# Shaping a minibinder against alanine racemase

The target is a protein annotated as alanine racemase, and the sequence here may be just one domain of it. The binding site combines largely hydrophobic strands with loops that offer aromatic side chains and hydrogen-bonding groups. All structures and binding effects described here are computed predictions rather than laboratory measurements.

Target sequence: MSAVGTKNSICSRHGGFPPRPSSEGEALVKVNGVPVLVDGNVFPDHTDSNSTHNGTAISTRPWFTVNGKALCCVDDPVSCGSVVVSGDATFKVS

Starting binder, 85 residues: MKELYNAISQELLKKAKEYKKSKKSSKEIKKEIRKTIYKILKKFYKKNYKDYKKISKKEFKKMIKEFEKHAEQAWAFLIHSVKQQ

Predicted structure:
Amino acid sequence: MSAVGTKNSICSRHGGFPPRPSSEGEALVKVNGVPVLVDGNVFPDHTDSNSTHNGTAISTRPWFTVNGKALCCVDDPVSCGSVVVSGDATFKVS
Amino acid sequence: MKELYNAISQELLKKAKEYKKSKKSSKEIKKEIRKTIYKILKKFYKKNYKDYKKISKKEFKKMIKEFEKHAEQAWAFLIHSVKQQ
């Protein structure tokens, strides 16, 4: 069971790149007033003092979609190498 | 499979919006969700499998149960979502 991801979900650190929140969510479905995080939603640039890159959420749960984009949850990967580490713990899915 | 998941997800959201406007019990809604999953699965199988009618009753029931499990989890936050809007 993993918490549903949301806009402003925090990613993990990877290497020297610090955690940062997602800047996007899918407003069609909200949990506690916050849009859910879906496949392709952006995590903005973070830097390790040598390089800078962004990332996108990658869903591992294809069974539920919003506007054709699959829901992301805690522990789902981010394309840059981070993982989603926060979400709305009120709602958990398998 | 994406088309199947999209169809079920869209229908679940539609049902959540309808439920917000109704006095239906949790039991009645669960039955409607199961009926909806059955219809969508049957249509998907007919479109994508040449020998659909050879799928055993037992196998089809297993598929419905798996989608019903996921649908119940999604229902919790979908109902919350529509009440917030």

The binder's helix 1 lies against target L28 and the loop from P62 to T65. Its helix 3 covers target V29, V31, F64 and F91 and reaches the target's last residue, S94.

Each step applies several swaps to the parent, the best binder so far. The swaps carry forward only if the variant becomes the new parent.

## The hydrophobic patch and its neighboring loops

Step 1. Would the Y5→V/Q73→M/F77→Q/H80→L variant bind the target better or worse than the parent?

Result: Far worse, by prediction. The variant cannot be placed reliably on the target, so its contacts are unknown. In the parent, F77 sits among target V4, V29, V31, F64, L71, F91 and V93, a greasy setting that probably suits glutamine poorly. Methionine and leucine also cannot reproduce the side-chain hydrogen bonds to target S94 and N32.

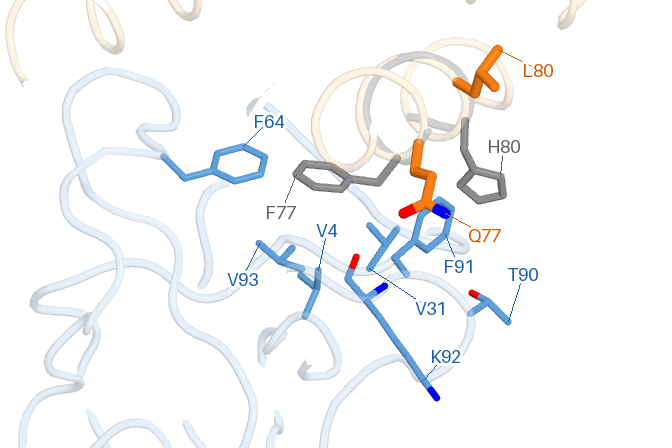
Binder swaps F77→Q/H80→L near target V31, F64, F91 and V93, with old side chains in gray, new ones in orange and target residues in blue. Only one of the repeated predictions is pictured each time, with dashes for its possible hydrogen bonds; the description keeps to bonds found in a majority of the models.

Step 2. Suppose someone swaps in S9→G/L78→F. Is that an upgrade for binding?

Result: No, a predicted downgrade. Binder S9 hydrogen-bonds to the backbone of target W63 and T65, whereas glycine only grazes T65. Binder F78 keeps target V29 and trades F64 for V66, while binder H80 loses contacts with target V31 and N32. Glycine's lost bonds and poor fit in a helix are plausible causes.

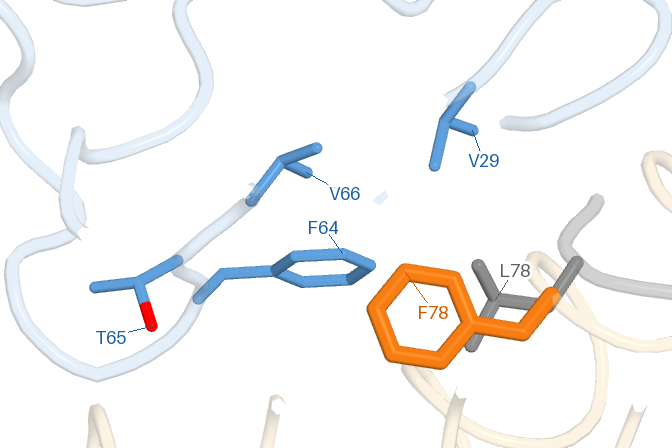
Binder L78→F beside target V29, F64 and V66.

Step 3. Relative to the parent, would L13→F/H70→Q be expected to raise or lower binding?

Result: Lower it sharply, most likely. No dependable bound arrangement emerges. The parent's L13 rests on target L28, and its H70 on target W63. Phenylalanine may be too bulky for the first spot, or glutamine may pack less well at the second.

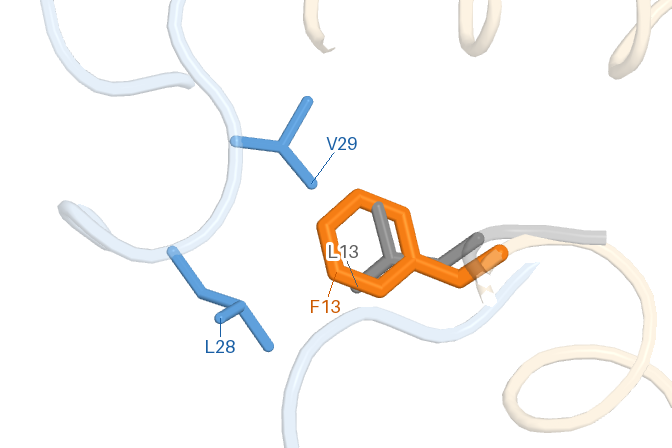
Binder L13→F beside target L28 and V29.

Step 4. With S9→L/H70→A/F77→M/H80→D, is binding tightened or loosened?

Result: Greatly loosened, by the look of the prediction, which leaves the binder's position uncertain. Leucine lacks the hydroxyl that binder S9 offers the target backbone, and alanine has little reach toward target W63. Methionine replaces the ring in the hydrophobic patch, and aspartate would bring a charge near target V31 and F91. Any of these could contribute.

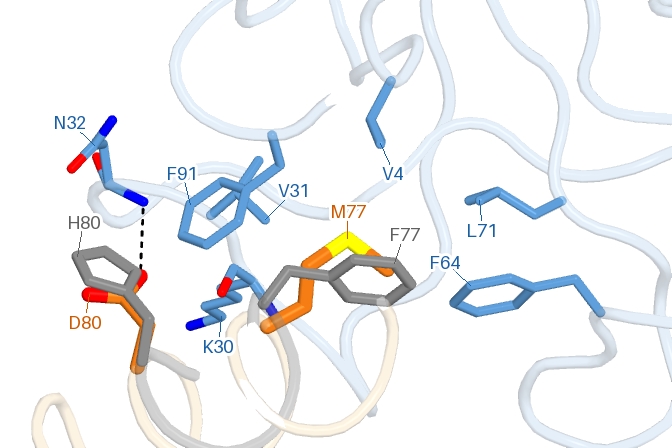
Binder F77→M/H80→D near target V31, N32, F64 and F91.

Step 5. How does Y5→F/S9→G/K69→E/F77→Y look for binding?

Result: Poor; predicted binding deteriorates badly, and the new contacts cannot be trusted. Glycine again removes the binder's S9 side chain, and tyrosine at 77 would push a hydroxyl among nonpolar target residues. These suspects cannot be separated from the swaps at binder Y5, on target P62 and W63, and binder K69, near target S94.

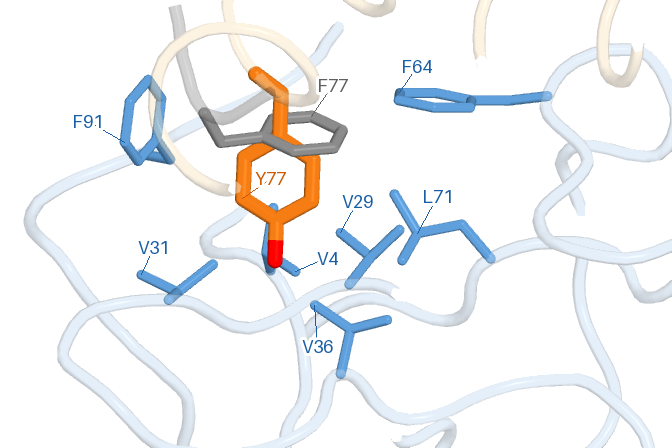
Binder F77→Y among target V29, V31, F64, L71 and F91.

Step 6. Would the L78→F/S81→A variant bind better or worse than the parent?

Result: Neither; it is predicted to be about the same, so the parent stays. Binder F78 covers target V29 and F64 as leucine does. Alanine gives up the hydrogen bond to the backbone of target K30, while binder H80 gains one to target T90. F78 seems tolerable here, which points toward glycine as the trouble in step 2.

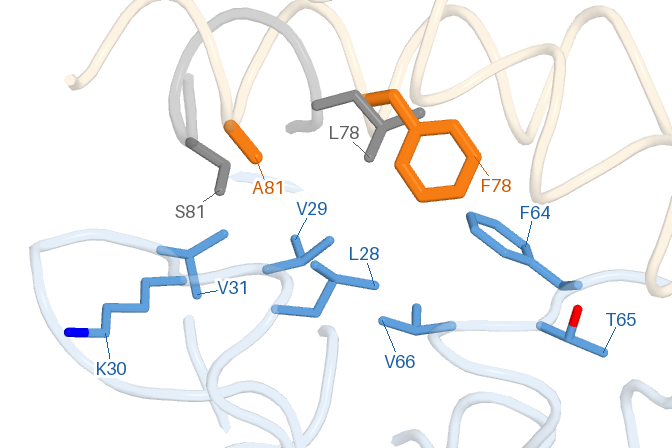
Binder L78→F/S81→A near target V29, K30, V31 and F64.

## The target's C-terminus and the aromatic residues nearby

Step 7. Suppose the binder takes N6→D/K69→R/Q73→N/Q85→N. Is that an upgrade?

Result: No, a large computed downgrade. Binder D6 still hydrogen-bonds to target T65, and binder positions 69 and 85 have little contact before or after. The clearest change is at binder 73, where asparagine loses glutamine's hydrogen bonds to target S94 and only brushes V93. Binder H80 also stops packing against target V31 and N32.

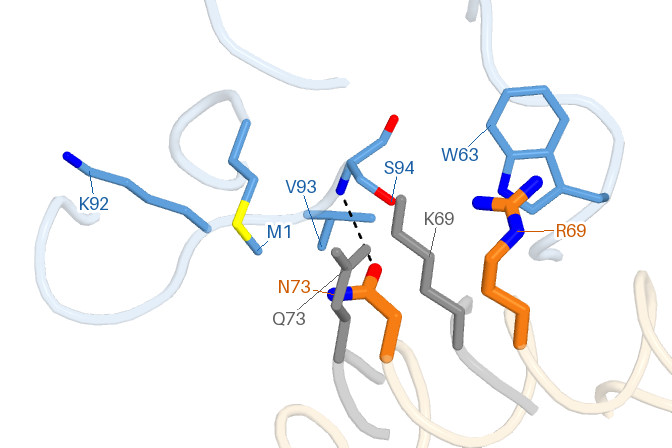
Binder Q73→N/K69→R near target W63, K92, V93 and S94.

Step 8. Would Y5→W/L13→V/A76→Y/H80→M be expected to raise or lower binding?

Result: Lower it a great deal, the prediction says, and no credible complex appears. Larger rings might crowd target P62 and W63 at binder position 5, and target F91 at binder position 76. Valine shortens the reach toward target L28, and methionine cannot replace histidine's hydrogen bonds to target N32.

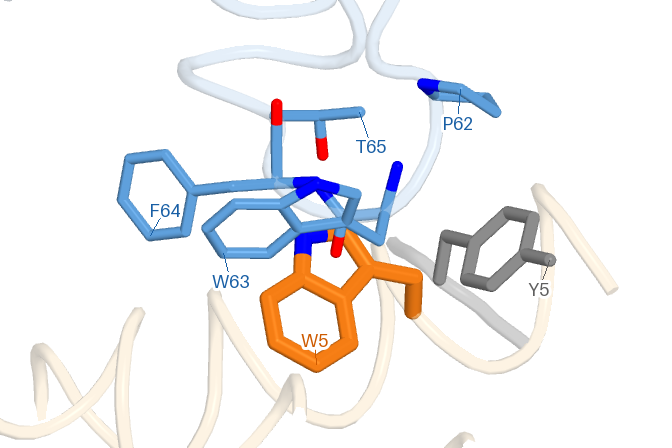
Binder Y5→W near target P62 and W63, with the variant laid onto the parent's pose.

Step 9. With H70→R/Q73→E, is binding tightened or loosened?

Result: Seemingly neither, as modelled, and the parent stays. Arginine lies against target W63 as histidine does. Glutamate matches glutamine in length and preserves both the packing on target V93 and the hydrogen bonds to S94, which may explain the even outcome.

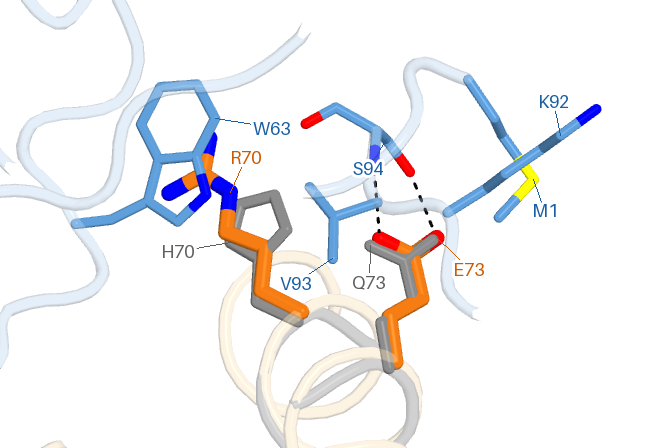
Binder H70→R/Q73→E near target W63, V93 and S94.

Step 10. How does H70→R/Q73→E/F77→L/L78→F look for binding?

Result: Promising: predicted binding improves, and this becomes the parent. Binder L77 keeps target V29, F64 and F91 but lets go of V4, V31, L71 and V93. Binder F78 adds target V66 to V29 and F64. Since the first two swaps are neutral in step 9, the gain probably involves the pair at 77 and 78. Moving the ring along by one position may seat the helix better, even though residue 77 touches less.

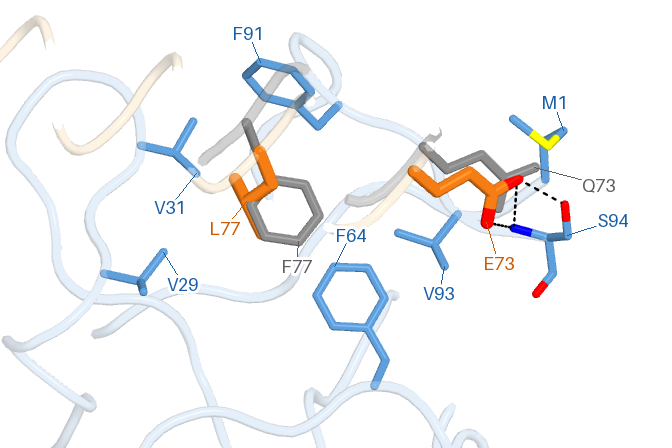
Binder F77→L/Q73→E near target V29, F64, F91 and S94.

Step 11. Would the K69→Q/R70→M/E73→Y/A74→V variant bind better or worse than the parent?

Result: Far worse, as computed, with no reliable placement. The parent's small A74 sits against target F64, where valine may not fit. Tyrosine may also fail to reproduce glutamate's bonds to target S94, and methionine replaces the arginine on target W63. No single swap can be blamed.

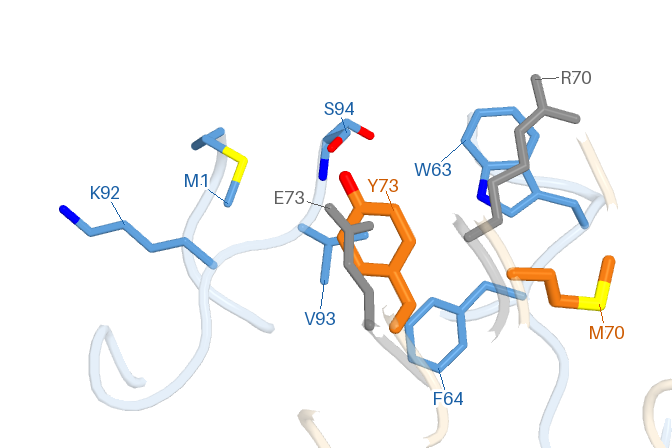
Binder E73→Y/R70→M near target W63, F64, V93 and S94, with the variant laid onto the parent's pose.

Step 12. Suppose someone swaps in Y5→F/L77→F/Q84→L/Q85→E. Is that an upgrade?

Result: No, a steep predicted downgrade, and the bound geometry is unresolved. Leucine cannot make the hydrogen bonds that binder Q84 forms with target N32 and G33. Restoring binder F77 beside F78 may undo the earlier gain, but that pairing is tolerated in step 6 and is unlikely to explain everything.

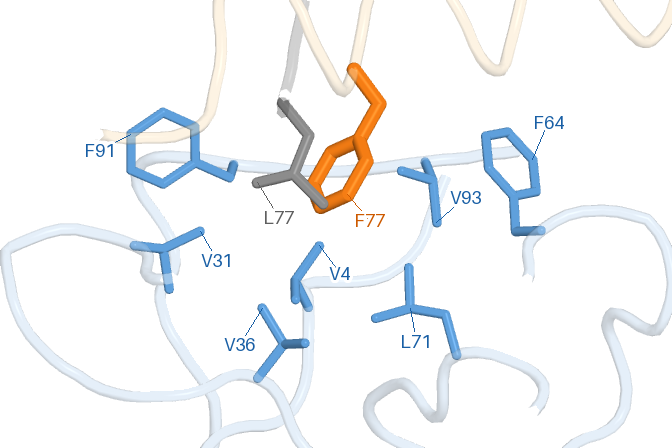
Binder L77→F among target V4, V31, F64, L71 and F91.

## The target's T65 loop and the binder's helix 3

Step 13. Relative to the parent, would S9→N/K15→M/I37→V/D51→M be expected to raise or lower binding?

Result: Raise it, by prediction, and all four swaps pass into the new parent. Binder N9 keeps serine's hydrogen bonds to target T65 and the W63 backbone, but drops the one to the T65 backbone. The other swapped residues make no lasting contact with the target. The contacts do not explain the gain, which might arise within the binder's own fold.

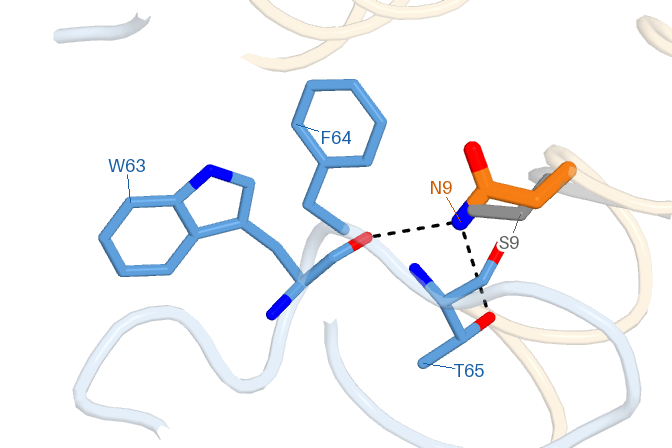
Binder S9→N beside target W63, F64 and T65.

Step 14. With I64→V/L77→I, is binding tightened or loosened?

Result: Tightened, by the look of the model, making this the parent. Binder I77 holds target F64 and F91 but releases V29, while binder V64 lies off the interface. Binder E73 now packs against target S94, and binder H80 against target N32. Isoleucine's shape may let these neighbors settle closer, though neither swap is tested alone.

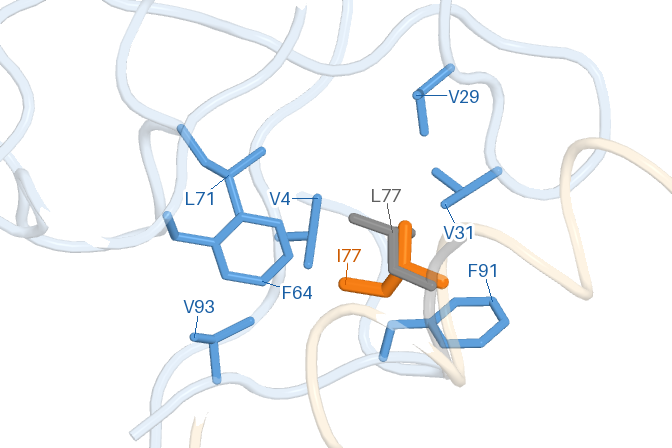
Binder L77→I among target V29, V31, F64 and F91.

Step 15. How does K17→H/E73→D look for binding?

Result: Unremarkable, with predicted binding about unchanged and the parent retained. Binder position 17 loses only a glancing touch on target L28. Aspartate still meets target V93 and hydrogen-bonds to S94, so shortness alone is unlikely to explain asparagine's lost bonds in step 7.

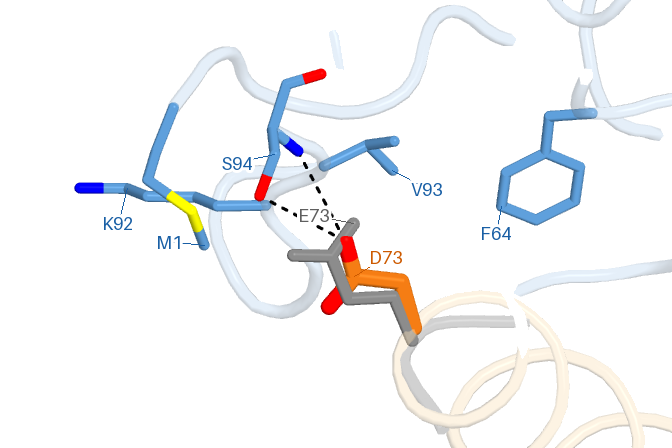
Binder E73→D near target K92, V93 and S94.

Step 16. Would the N6→K/N9→D/R70→Y/F78→L variant bind better or worse than the parent?

Result: Far worse, by prediction. Binder K6 and D9 lose the hydrogen bonds to target T65 and the W63 backbone, and helix 1 also loses its packing on target P62 and L28. Binder L78 gives up target V29, F64 and V66. Binder Y70 keeps target W63 and adds F64, apparently too little to compensate.

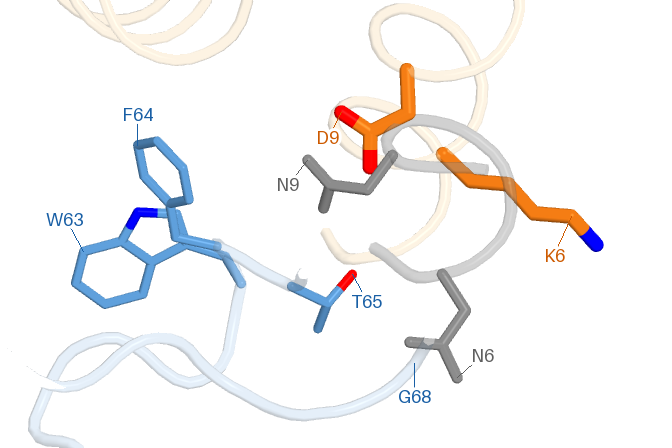
Binder N6→K/N9→D near target W63, F64, T65 and G68.

## The whole interface

The best design comes from step 14 and is predicted to bind far better than the start. It carries S9→N/K15→M/I37→V/D51→M/I64→V/H70→R/Q73→E/F77→I/L78→F.

Final sequence: MKELYNAINQELLKMAKEYKKSKKSSKEIKKEIRKTVYKILKKFYKKNYKMYKKISKKEFKKMVKEFEKRAEEAWAIFIHSVKQQ

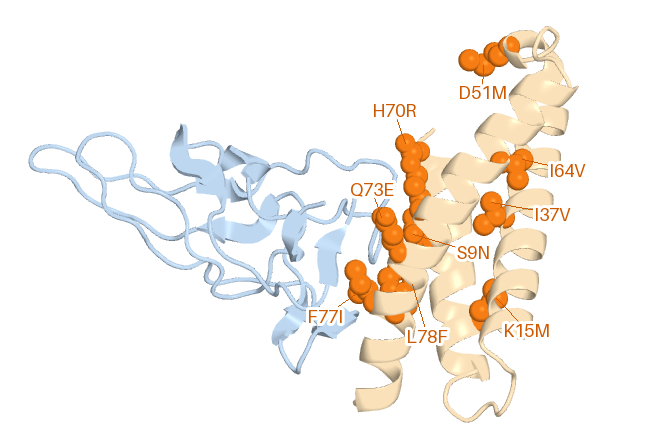
The final complex, with the target in pale blue, the binder in pale orange and side chains that differ from the start as orange spheres.

At the center, the predictions favor a medium-sized branched hydrophobic residue at binder 77, against target F64 and F91, paired with phenylalanine at binder 78 over target V29, F64 and V66. The best design keeps a small A74 beside them. Fit appears to matter more than how much any one side chain touches.

Around that center, the predictions favor hydrogen bonds. Binder N6 and asparagine or serine at 9 hold the target's T65 loop. Glutamate, glutamine or aspartate at binder 73 meets target S94, and binder H80 and Q84 engage the target's N32 loop. Binder Y5 and arginine or histidine at 70 cover target W63, while binder L13 covers target L28.

The predictions disfavor variants with a polar group at binder 77, with glycine, leucine or aspartate at 9, with added bulk at 74 or 76, or without hydrogen bonds to target T65, S94 or N32. Each of these comes bundled with other swaps, so they are cautions rather than isolated causes.